The target is an archaeal protein of the DUF2203 family, and the sequence used here may represent a single domain of it. The binding site is a largely helical face, rich in tyrosine and leucine, with a strand along one edge. The binder is a nanobody, numbered sequentially along its chain rather than by an antibody scheme. All structures and outcomes are computed predictions, with no binding measurements behind them.

Target sequence: MEKTHLSLEEAEELITKIKPSIIKLMRINKVLLLLKSVRIEYDDPHMSMTYNLRKKKKLYKLSYDFYNLLDKLHTQGCLVRDLNRGEVDFHSMFDGREIMLCWQISEKNIRYWHEADGGRETKKPVSMLIKIRKRLI

Starting nanobody sequence: QVQLVESGGGLVQAGGSLRLSCAASGITLSNYSMGWYRQAPGKERELVAGINTIIDLPYYADSVKGRFTISRDNAKNTVYLQMNSLKPEDTAVYYCAALKLFRRIEIYWGQGTQVTVSS

Here is the predicted structure of the unmutated complex.
């Protein structure tokens, strides 16, 4: 399947639409981890079975919603990188090569980019992608 | 080098069965959440079934519940999708995916296998 590549402008427009989805993914991830870490044991096998069935039903629904939503974001060119910090990369192109535009949910707009084969630690300001030409009169 | 290879697709009559396989190399599948996705022509890709490694619980789209079963054979490093009572609406390219959610998200995709259900 071909990757969706977004311009800086397209990625900026997408942020407002996907922000609720990113928040939802972050919340579901925390709930899934909590449900995994909590173990309740009952002496009565029926109480243990009832708890486990309720837990499985909730986990079933949350898991489906999570992976389905994550895939929808990926098909739009939005790659979720870190759910604790709300970090997202967007597939983009610069000068004929693939790059990643870097956004974190606490930021209003996209401020950084990095090479497609690099990590966020190699990020650079988006101003390097934008040429500013002084007007000569 | 990570590789996921789907197999088992083909042409089948409505009401029939197929078993899809996803063999992995370069990763250990038991460390990944596994999913089957499908995309019909002109439609968005949709999640069909998956196994979450955190809780080891299979989950399914409503449209396939009771008909499809996902399973895993860790010794063969392979995930299966048993598809029973197939309908023409199940016609799609089926993709296997492996996701790692711990720390940083990693996702790997197979190339896909065609399933065609004739009426």
């Amino acid at each position: 399947m071909e990757k969706t590549h977004l311009s800086l402008e397209e990625a900026e427009e997408l942020i407002t639409k996907i922000k609720p989805s990113i928040i939802k993914l972050m919340r579901i991830n925390k709930v899934l981890l909590l449900l995994k870490s909590v173990r309740i044991e009952y002496d009565d096998p029926h109480m243990s079975m009832t708890y486990n069935l309720r837990k499985k039903k909730k986990l079933y629904k949350l898991s489906y919603d999570f992976y389905n939503l994550l895939d929808k974001l990926h098909t739009q060119g939005c790659l979720v990188r870190d759910l604790n910090r709300g970090e997202v990369d967007f597939h983009s192109m610069f000068d004929g090569r693939e790059i990643m535009l870097c956004w974190q949910i606490s930021e209003k707009n996209i401020r950084y980019w990095h090479e497609a084969d690099g990590g966020r630690e190699t990020k650079k300001p988006v101003s390097m992608l934008i040429k500013i030409r002084k007007r000569l009169i | 080098q990570v590789q996921l290879v789907e197999s088992g697709g083909g042409l089948v009559q409505a009401g029939g069965s197929l078993r899809l396989s996803c063999a992995a190399s370069g990763i250990t599948l038991s460390n990944y959440s596994m999913g089957w996705y499908r995309q019909a022509p002109g439609k968005e890709r949709e999640l069909v079934a998956g196994i979450n490694t955190i809780i080891d619980l299979p989950y399914y789209a409503d449209s396939v519940k009771g008909r499809f079963t996902i399973s895993r054979d860790n010794a063969k490093n392979t995930v299966y999708l048993q598809m029973n009572s197939l309908k023409p609406e199940d016609t799609a390219v089926y993709y296997c995916a492996a996701l790692k959610l711990f720390r940083r998200i990693e996702i790997y995709w197979g190339q896909g296998t065609q399933v065609t259900v004739s009426s």

At the outset, the nanobody's framework, CDR1 and CDR2 surround target Tyr64 and Tyr67, while CDR3 reaches the strand at target Arg81. Each variant is compared with the working design, the best so far.

## Leu99Val and Ile105Asp

These CDR3 edits give much lower predicted affinity. Binder Leu99 originally rests against target Tyr67 and Leu70, and binder Ile105 against target Val80, Arg81 and Leu83. The variant has no reliable pose, perhaps because aspartate places a charge among nonpolar groups.

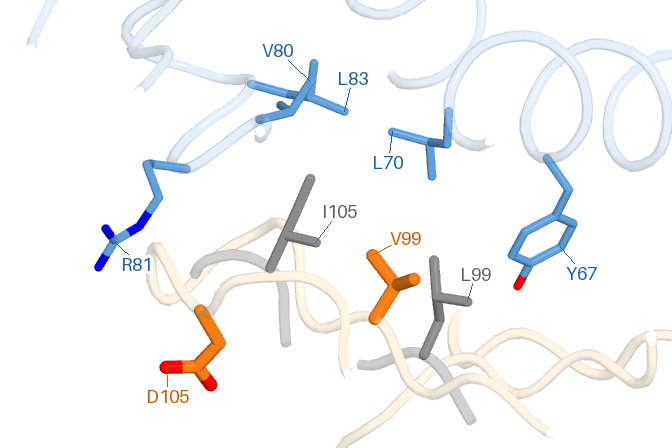
Ile105Asp and Leu99Val near target Tyr67, Leu70, Val80, Arg81 and Leu83, with old side chains gray, new ones orange and target residues blue. Dashes in these pictures mark polar contacts in a single prediction; the description keeps to bonds found in a majority of the models.

## Leu101Thr and Ile105Leu

Predicted affinity is again far lower, with no dependable placement. Threonine offers less nonpolar surface than binder Leu101, which lies against target Phe66 and Tyr67, while leucine shifts the branching at binder position 105. Either could loosen CDR3.

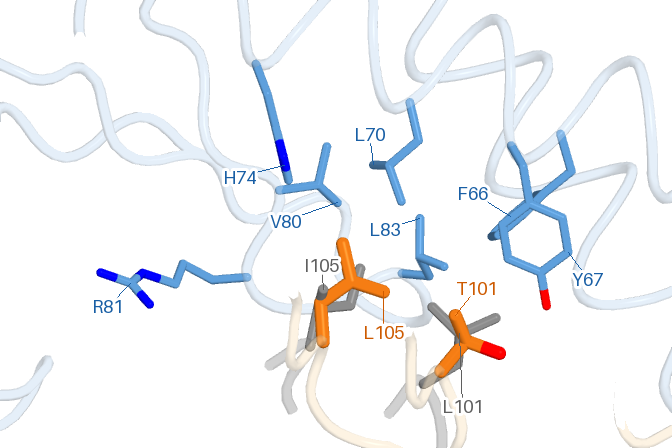
Ile105Leu and Leu101Thr beside target Phe66, Tyr67, Val80 and Leu83.

## Ile55Asn and Pro58Trp

This CDR2 pair lowers predicted affinity sharply and leaves the pose uncertain. Asparagine makes the nonpolar contact with target Leu59 polar. Binder Pro58 only grazes target Tyr60, but replacing it could alter the loop's shape.

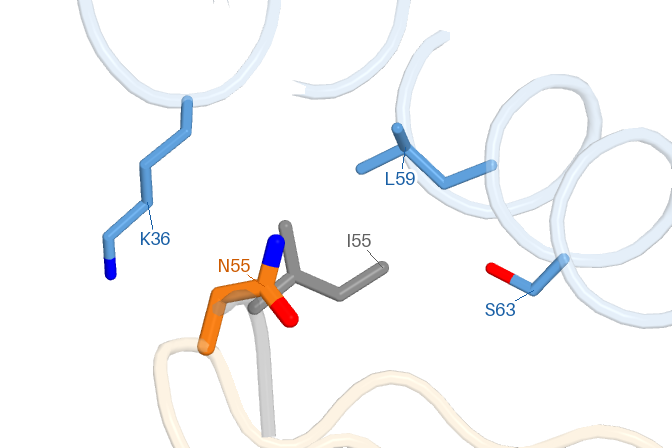
Ile55Asn, overlaid on the earlier pose, near target Lys36, Leu59 and Ser63.

## Arg103His and Ile107Asn

With these CDR3 edits, predicted affinity is lower. Binder position 103 stays marginal to target Arg81 and Asp82, whereas Asn107 largely gives up isoleucine's contact with target His74. That loss may outweigh a new contact between binder Phe102 and target Leu33.

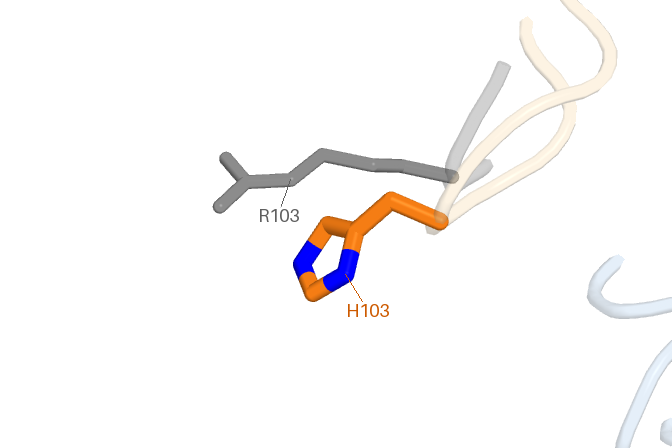
Arg103His, with no target residue near enough to draw.

## Ile55Thr and Ile105Leu

Much lower predicted affinity follows, without a credible pose. Threonine reduces the nonpolar surface facing target Leu59, and leucine reshapes the side chain facing target Val80 and Leu83. Both variants carrying Ile105Leu fare badly, but neither isolates it.

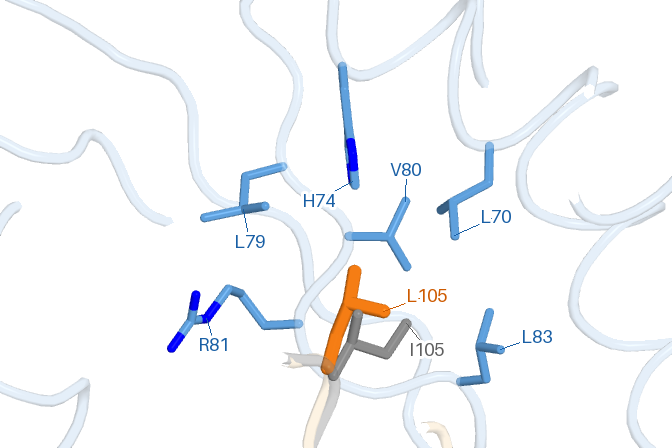
Ile105Leu, overlaid on the earlier pose, near target Val80, Arg81 and Leu83.

## Ser33Tyr, Arg104Tyr and Ile105Val

The three edits leave predicted affinity far lower and the complex ill defined. A bulky ring replaces CDR1 Ser33, which hydrogen-bonds to target Tyr67. In CDR3, Tyr104 cannot reproduce arginine's salt bridge with target Glu87, and Val105 offers less bulk to the strand.

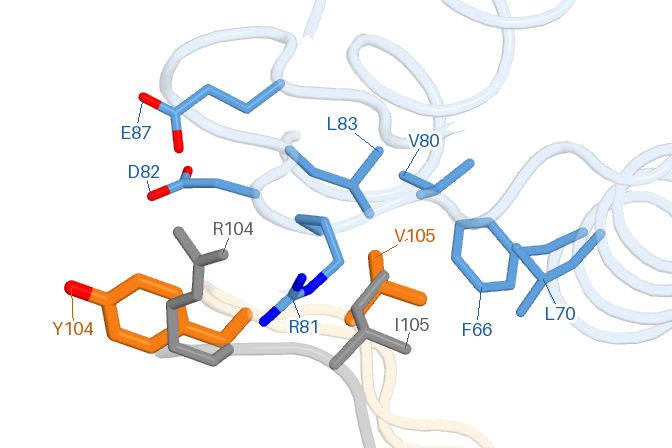
Ile105Val and Arg104Tyr near target Val80, Arg81, Leu83 and Glu87.

## Ile55Leu, Asp56Gly and Glu106Arg

Here predicted affinity is markedly lower, and no trustworthy pose emerges. Of the original residues, only binder Ile55 has a steady contact, with target Leu59, so contacts explain little. Glycine may loosen CDR2, or the charge reversal may disfavor CDR3 near target Arg81.

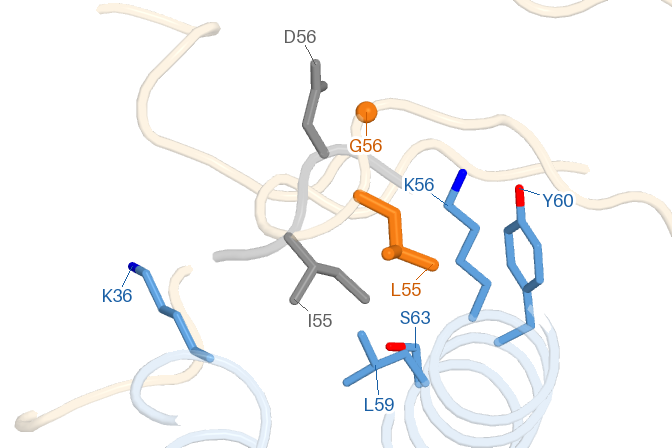
Ile55Leu and Asp56Gly near target Lys36, Lys56, Leu59 and Tyr60.

## Leu57Lys and Leu101Phe

Predicted affinity is much lower for this pair, which cannot be placed reliably. Binder Leu57 lies against target Lys56 and Tyr60, where another lysine could be repelled. Phenylalanine may fit less well than binder Leu101 against target Phe66 and Tyr67.

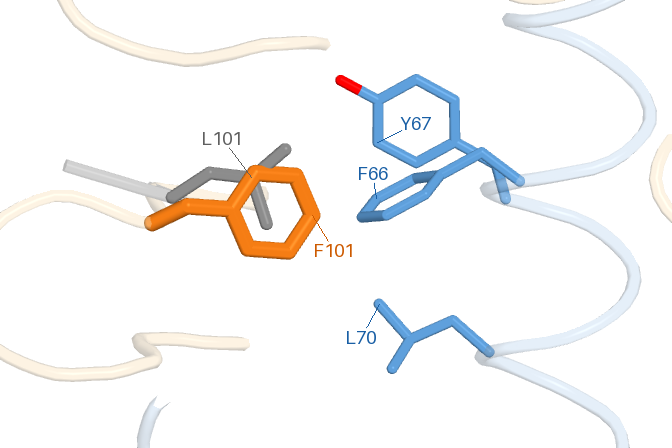
Leu101Phe, overlaid on the earlier pose, beside target Phe66, Tyr67 and Leu70.

## Ile54Thr, Leu57Ser and Arg104Lys

This variant has far lower predicted affinity and an unresolved pose. Small polar residues replace binder Ile54, which meets target Lys36, and binder Leu57, which meets target Lys56 and Tyr60. Lost CDR2 packing is a plausible cause, although lysine could also weaken the salt bridge to target Glu87.

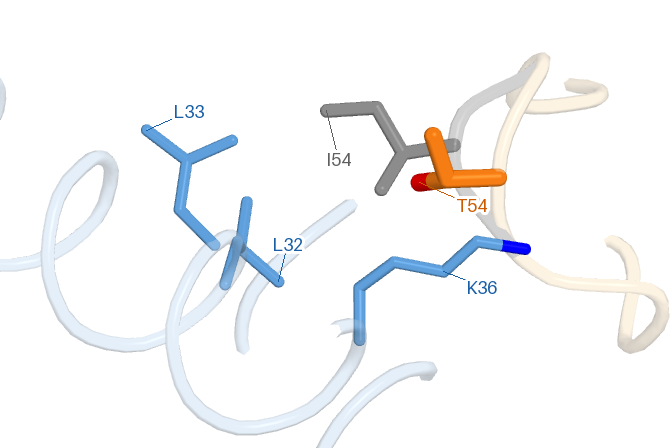
Ile54Thr, overlaid on the earlier pose, near target Leu32, Leu33 and Lys36.

## Ile54Val, Tyr59Asn and Leu101Phe

Together these edits lower predicted affinity greatly, leaving no convincing pose. Binder Tyr59 spreads across target Tyr60, Ser63, Tyr64 and Tyr67, an area asparagine is probably too small to cover. The other edits also alter contacting residues and may contribute.

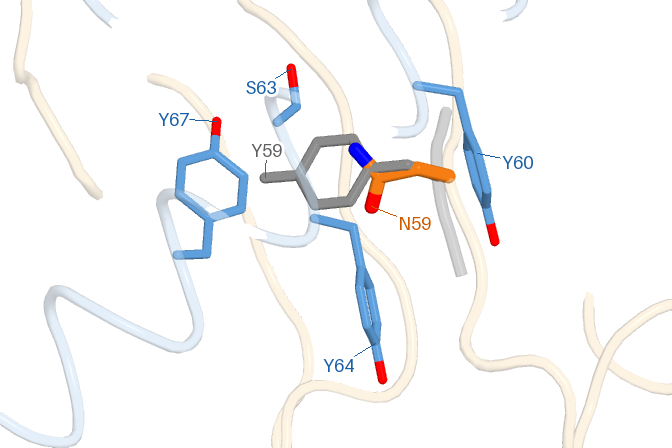
Tyr59Asn among target Tyr60, Ser63, Tyr64 and Tyr67.

## Ile54Leu and Tyr59Arg

Predicted affinity is once more far lower, with the pose in doubt. Arginine is large but flexible and charged, so it may be a poor substitute for a ring among the target's tyrosines. The accompanying edit changes the side chain against target Lys36, and the effects cannot be separated.

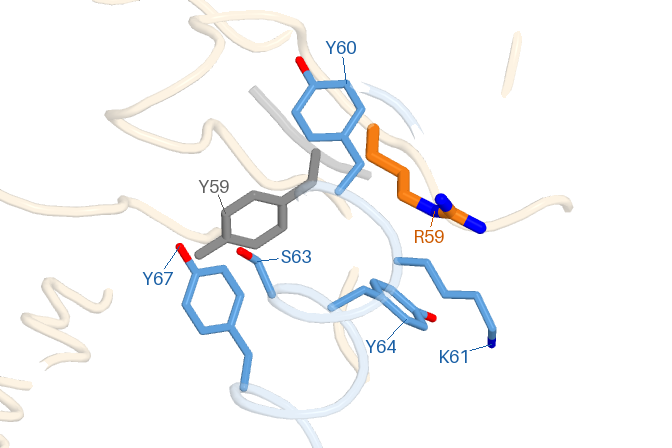
Tyr59Arg near target Tyr60, Lys61, Tyr64 and Tyr67.

## Asn52Asp, Ile55Leu and Ile107Trp

Predicted affinity is higher, and all three edits enter the working design. Binder Asp52 replaces asparagine's packing against target Tyr67 with a hydrogen bond and forms a salt bridge with target Lys36. Binder Leu55 keeps target Leu59 and adds Lys36, so leucine is tolerated here, at least in this combination.

Where isoleucine reached only target His74, the broad ring of binder Trp107 also covers target Leu70 and Asp71. These additions plausibly outweigh the lost contact between binder Leu57 and target Tyr60, though no edit can be credited alone.

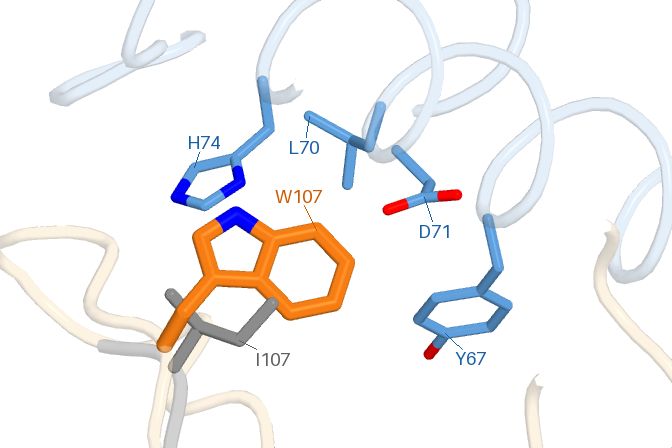
Ile107Trp beside target Tyr67, Leu70, Asp71 and His74.

## Leu57Val and Ile105Ser

Against the new working design, predicted affinity is lower. Binder Val57 no longer reaches target Lys56. Binder Ser105 touches target Leu79 and hydrogen-bonds to the backbone of Val80, but gives up isoleucine's packing and its hydrogen bonds to target Arg81. The new polar contact appears insufficient compensation.

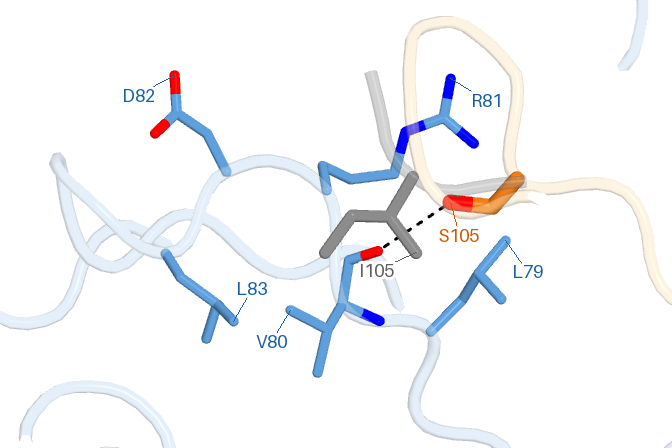
Ile105Ser along target Leu79, Val80, Arg81 and Leu83.

## Thr53Ser and Phe102Pro

This pair yields higher predicted affinity and is carried forward. Neither original residue has a steady contact. Binder Ser53 merely brushes target Lys36 and Tyr67, but Pro102 gains a main-chain hydrogen bond with target Leu83, possibly because proline restrains CDR3 in a suitable shape. Binder Ile54 now reaches target Leu32 and Leu33, while binder Asp52 loses its salt bridge and packs against target Tyr67.

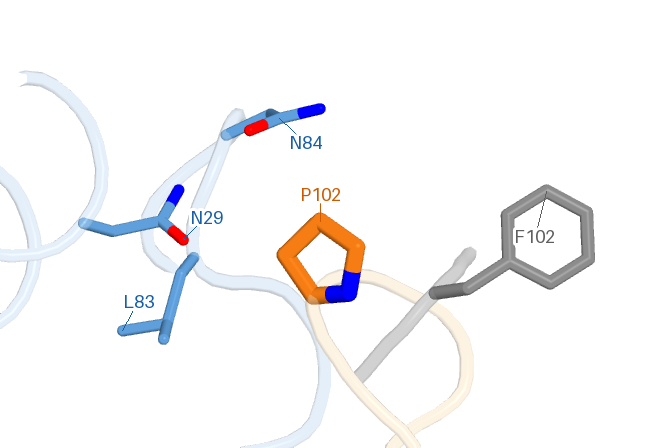
Phe102Pro near target Asn29, Leu83 and Asn84, with the old binder overlaid on the new pose.

## Asp52Thr and Pro102His

The result is much lower predicted affinity. Binder Thr52 loses aspartate's hydrogen bond and packing with target Tyr67 and only skims Ser63, while binder His102 lacks the backbone bond to target Leu83. CDR2 also loses its contacts with target Leu32 and Leu33, suggesting that both loops are disturbed.

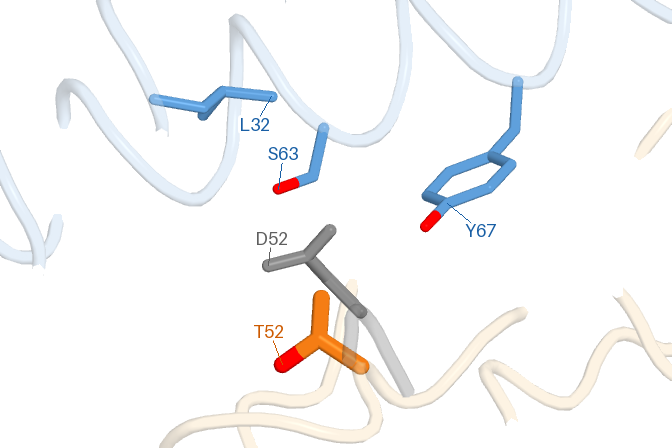
Asp52Thr near target Leu32, Ser63 and Tyr67.

## Ser33Lys and Leu101Pro

Predicted affinity is far lower with these edits. Binder Lys33 still touches target Tyr67 but lacks serine's hydrogen bond, and binder Pro101 loses leucine's contacts with target Phe66 and Tyr67. Binder Asp52 also leaves target Tyr67, and its restored salt bridge to target Lys36 seemingly cannot compensate.

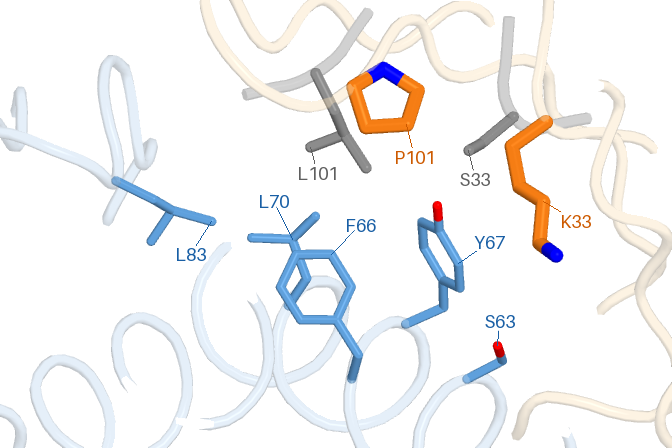
Leu101Pro and Ser33Lys near target Phe66, Tyr67 and Leu70.

## Pro58Asn and Arg104Leu

This variant shows lower predicted affinity, although direct contacts hardly change. Binder position 58 still grazes target Tyr60, and position 104 keeps its backbone bond to target Arg81. Binder Ile54, however, trades packing against target Leu32, Leu33 and Lys36 for a backbone bond to Lys36, perhaps because CDR2 shifts without its proline.

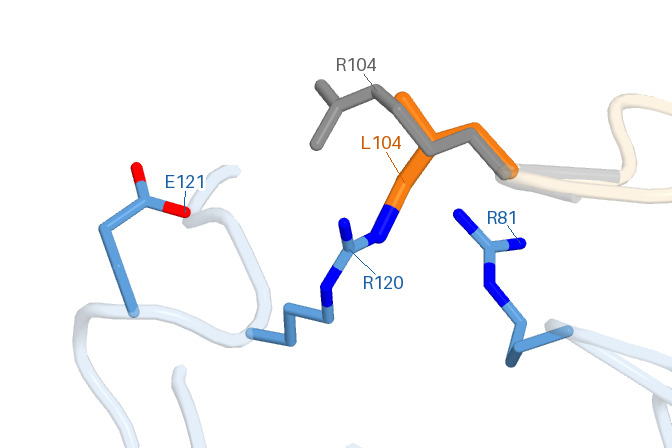
Arg104Leu near target Arg81, Arg120 and Glu121.

## The final design and the target's preferences

The best design carries Asn52Asp, Thr53Ser, Ile55Leu, Phe102Pro and Ile107Trp. Its predicted affinity is much higher than that of the starting design, and its interface is modelled with confidence.

Final nanobody sequence: QVQLVESGGGLVQAGGSLRLSCAASGITLSNYSMGWYRQAPGKERELVAGIDSILDLPYYADSVKGRFTISRDNAKNTVYLQMNSLKPEDTAVYYCAALKLPRRIEWYWGQGTQVTVSS

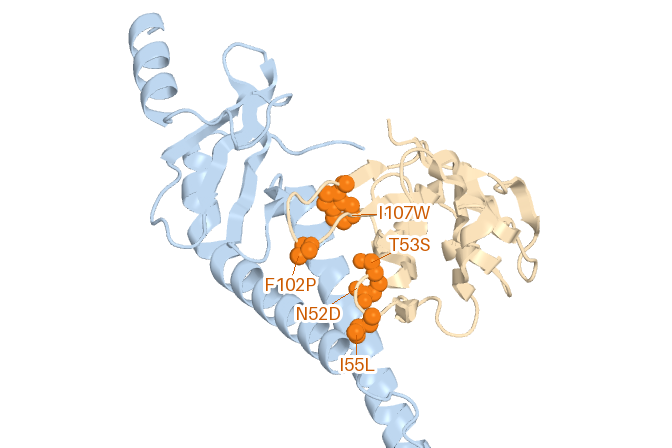
The final complex, with the target pale blue, the binder pale orange and side chains that differ from the start as orange spheres.

Since every variant combines edits, preferences at single positions remain inferences. Around target Tyr67, the predictions favor small hydrogen-bonding residues at binder positions 33 and 52, an aromatic ring at 59 and leucines at 99 and 101. They favor aliphatic side chains at binder positions 54, 55 and 57, covering the target patch from Leu32 to Lys36 and nearby Tyr60. The unedited framework adds binder Leu47 against target Tyr64 and a salt bridge from binder Arg45 to target Asp71.

Along the target's strand, the predictions favor backbone pairing by CDR3, with binder Pro102 at target Leu83 and binder Ile105 against target Val80, Arg81 and Leu83. A broad tryptophan at binder position 107 suits target Leu70, Asp71 and His74. The changes to avoid, on these predictions, are small or charged replacements for the nonpolar contacts, bulk at binder position 33, loss of the prolines at 58 and 102, and even conservative substitutions for binder Leu101 or Ile105.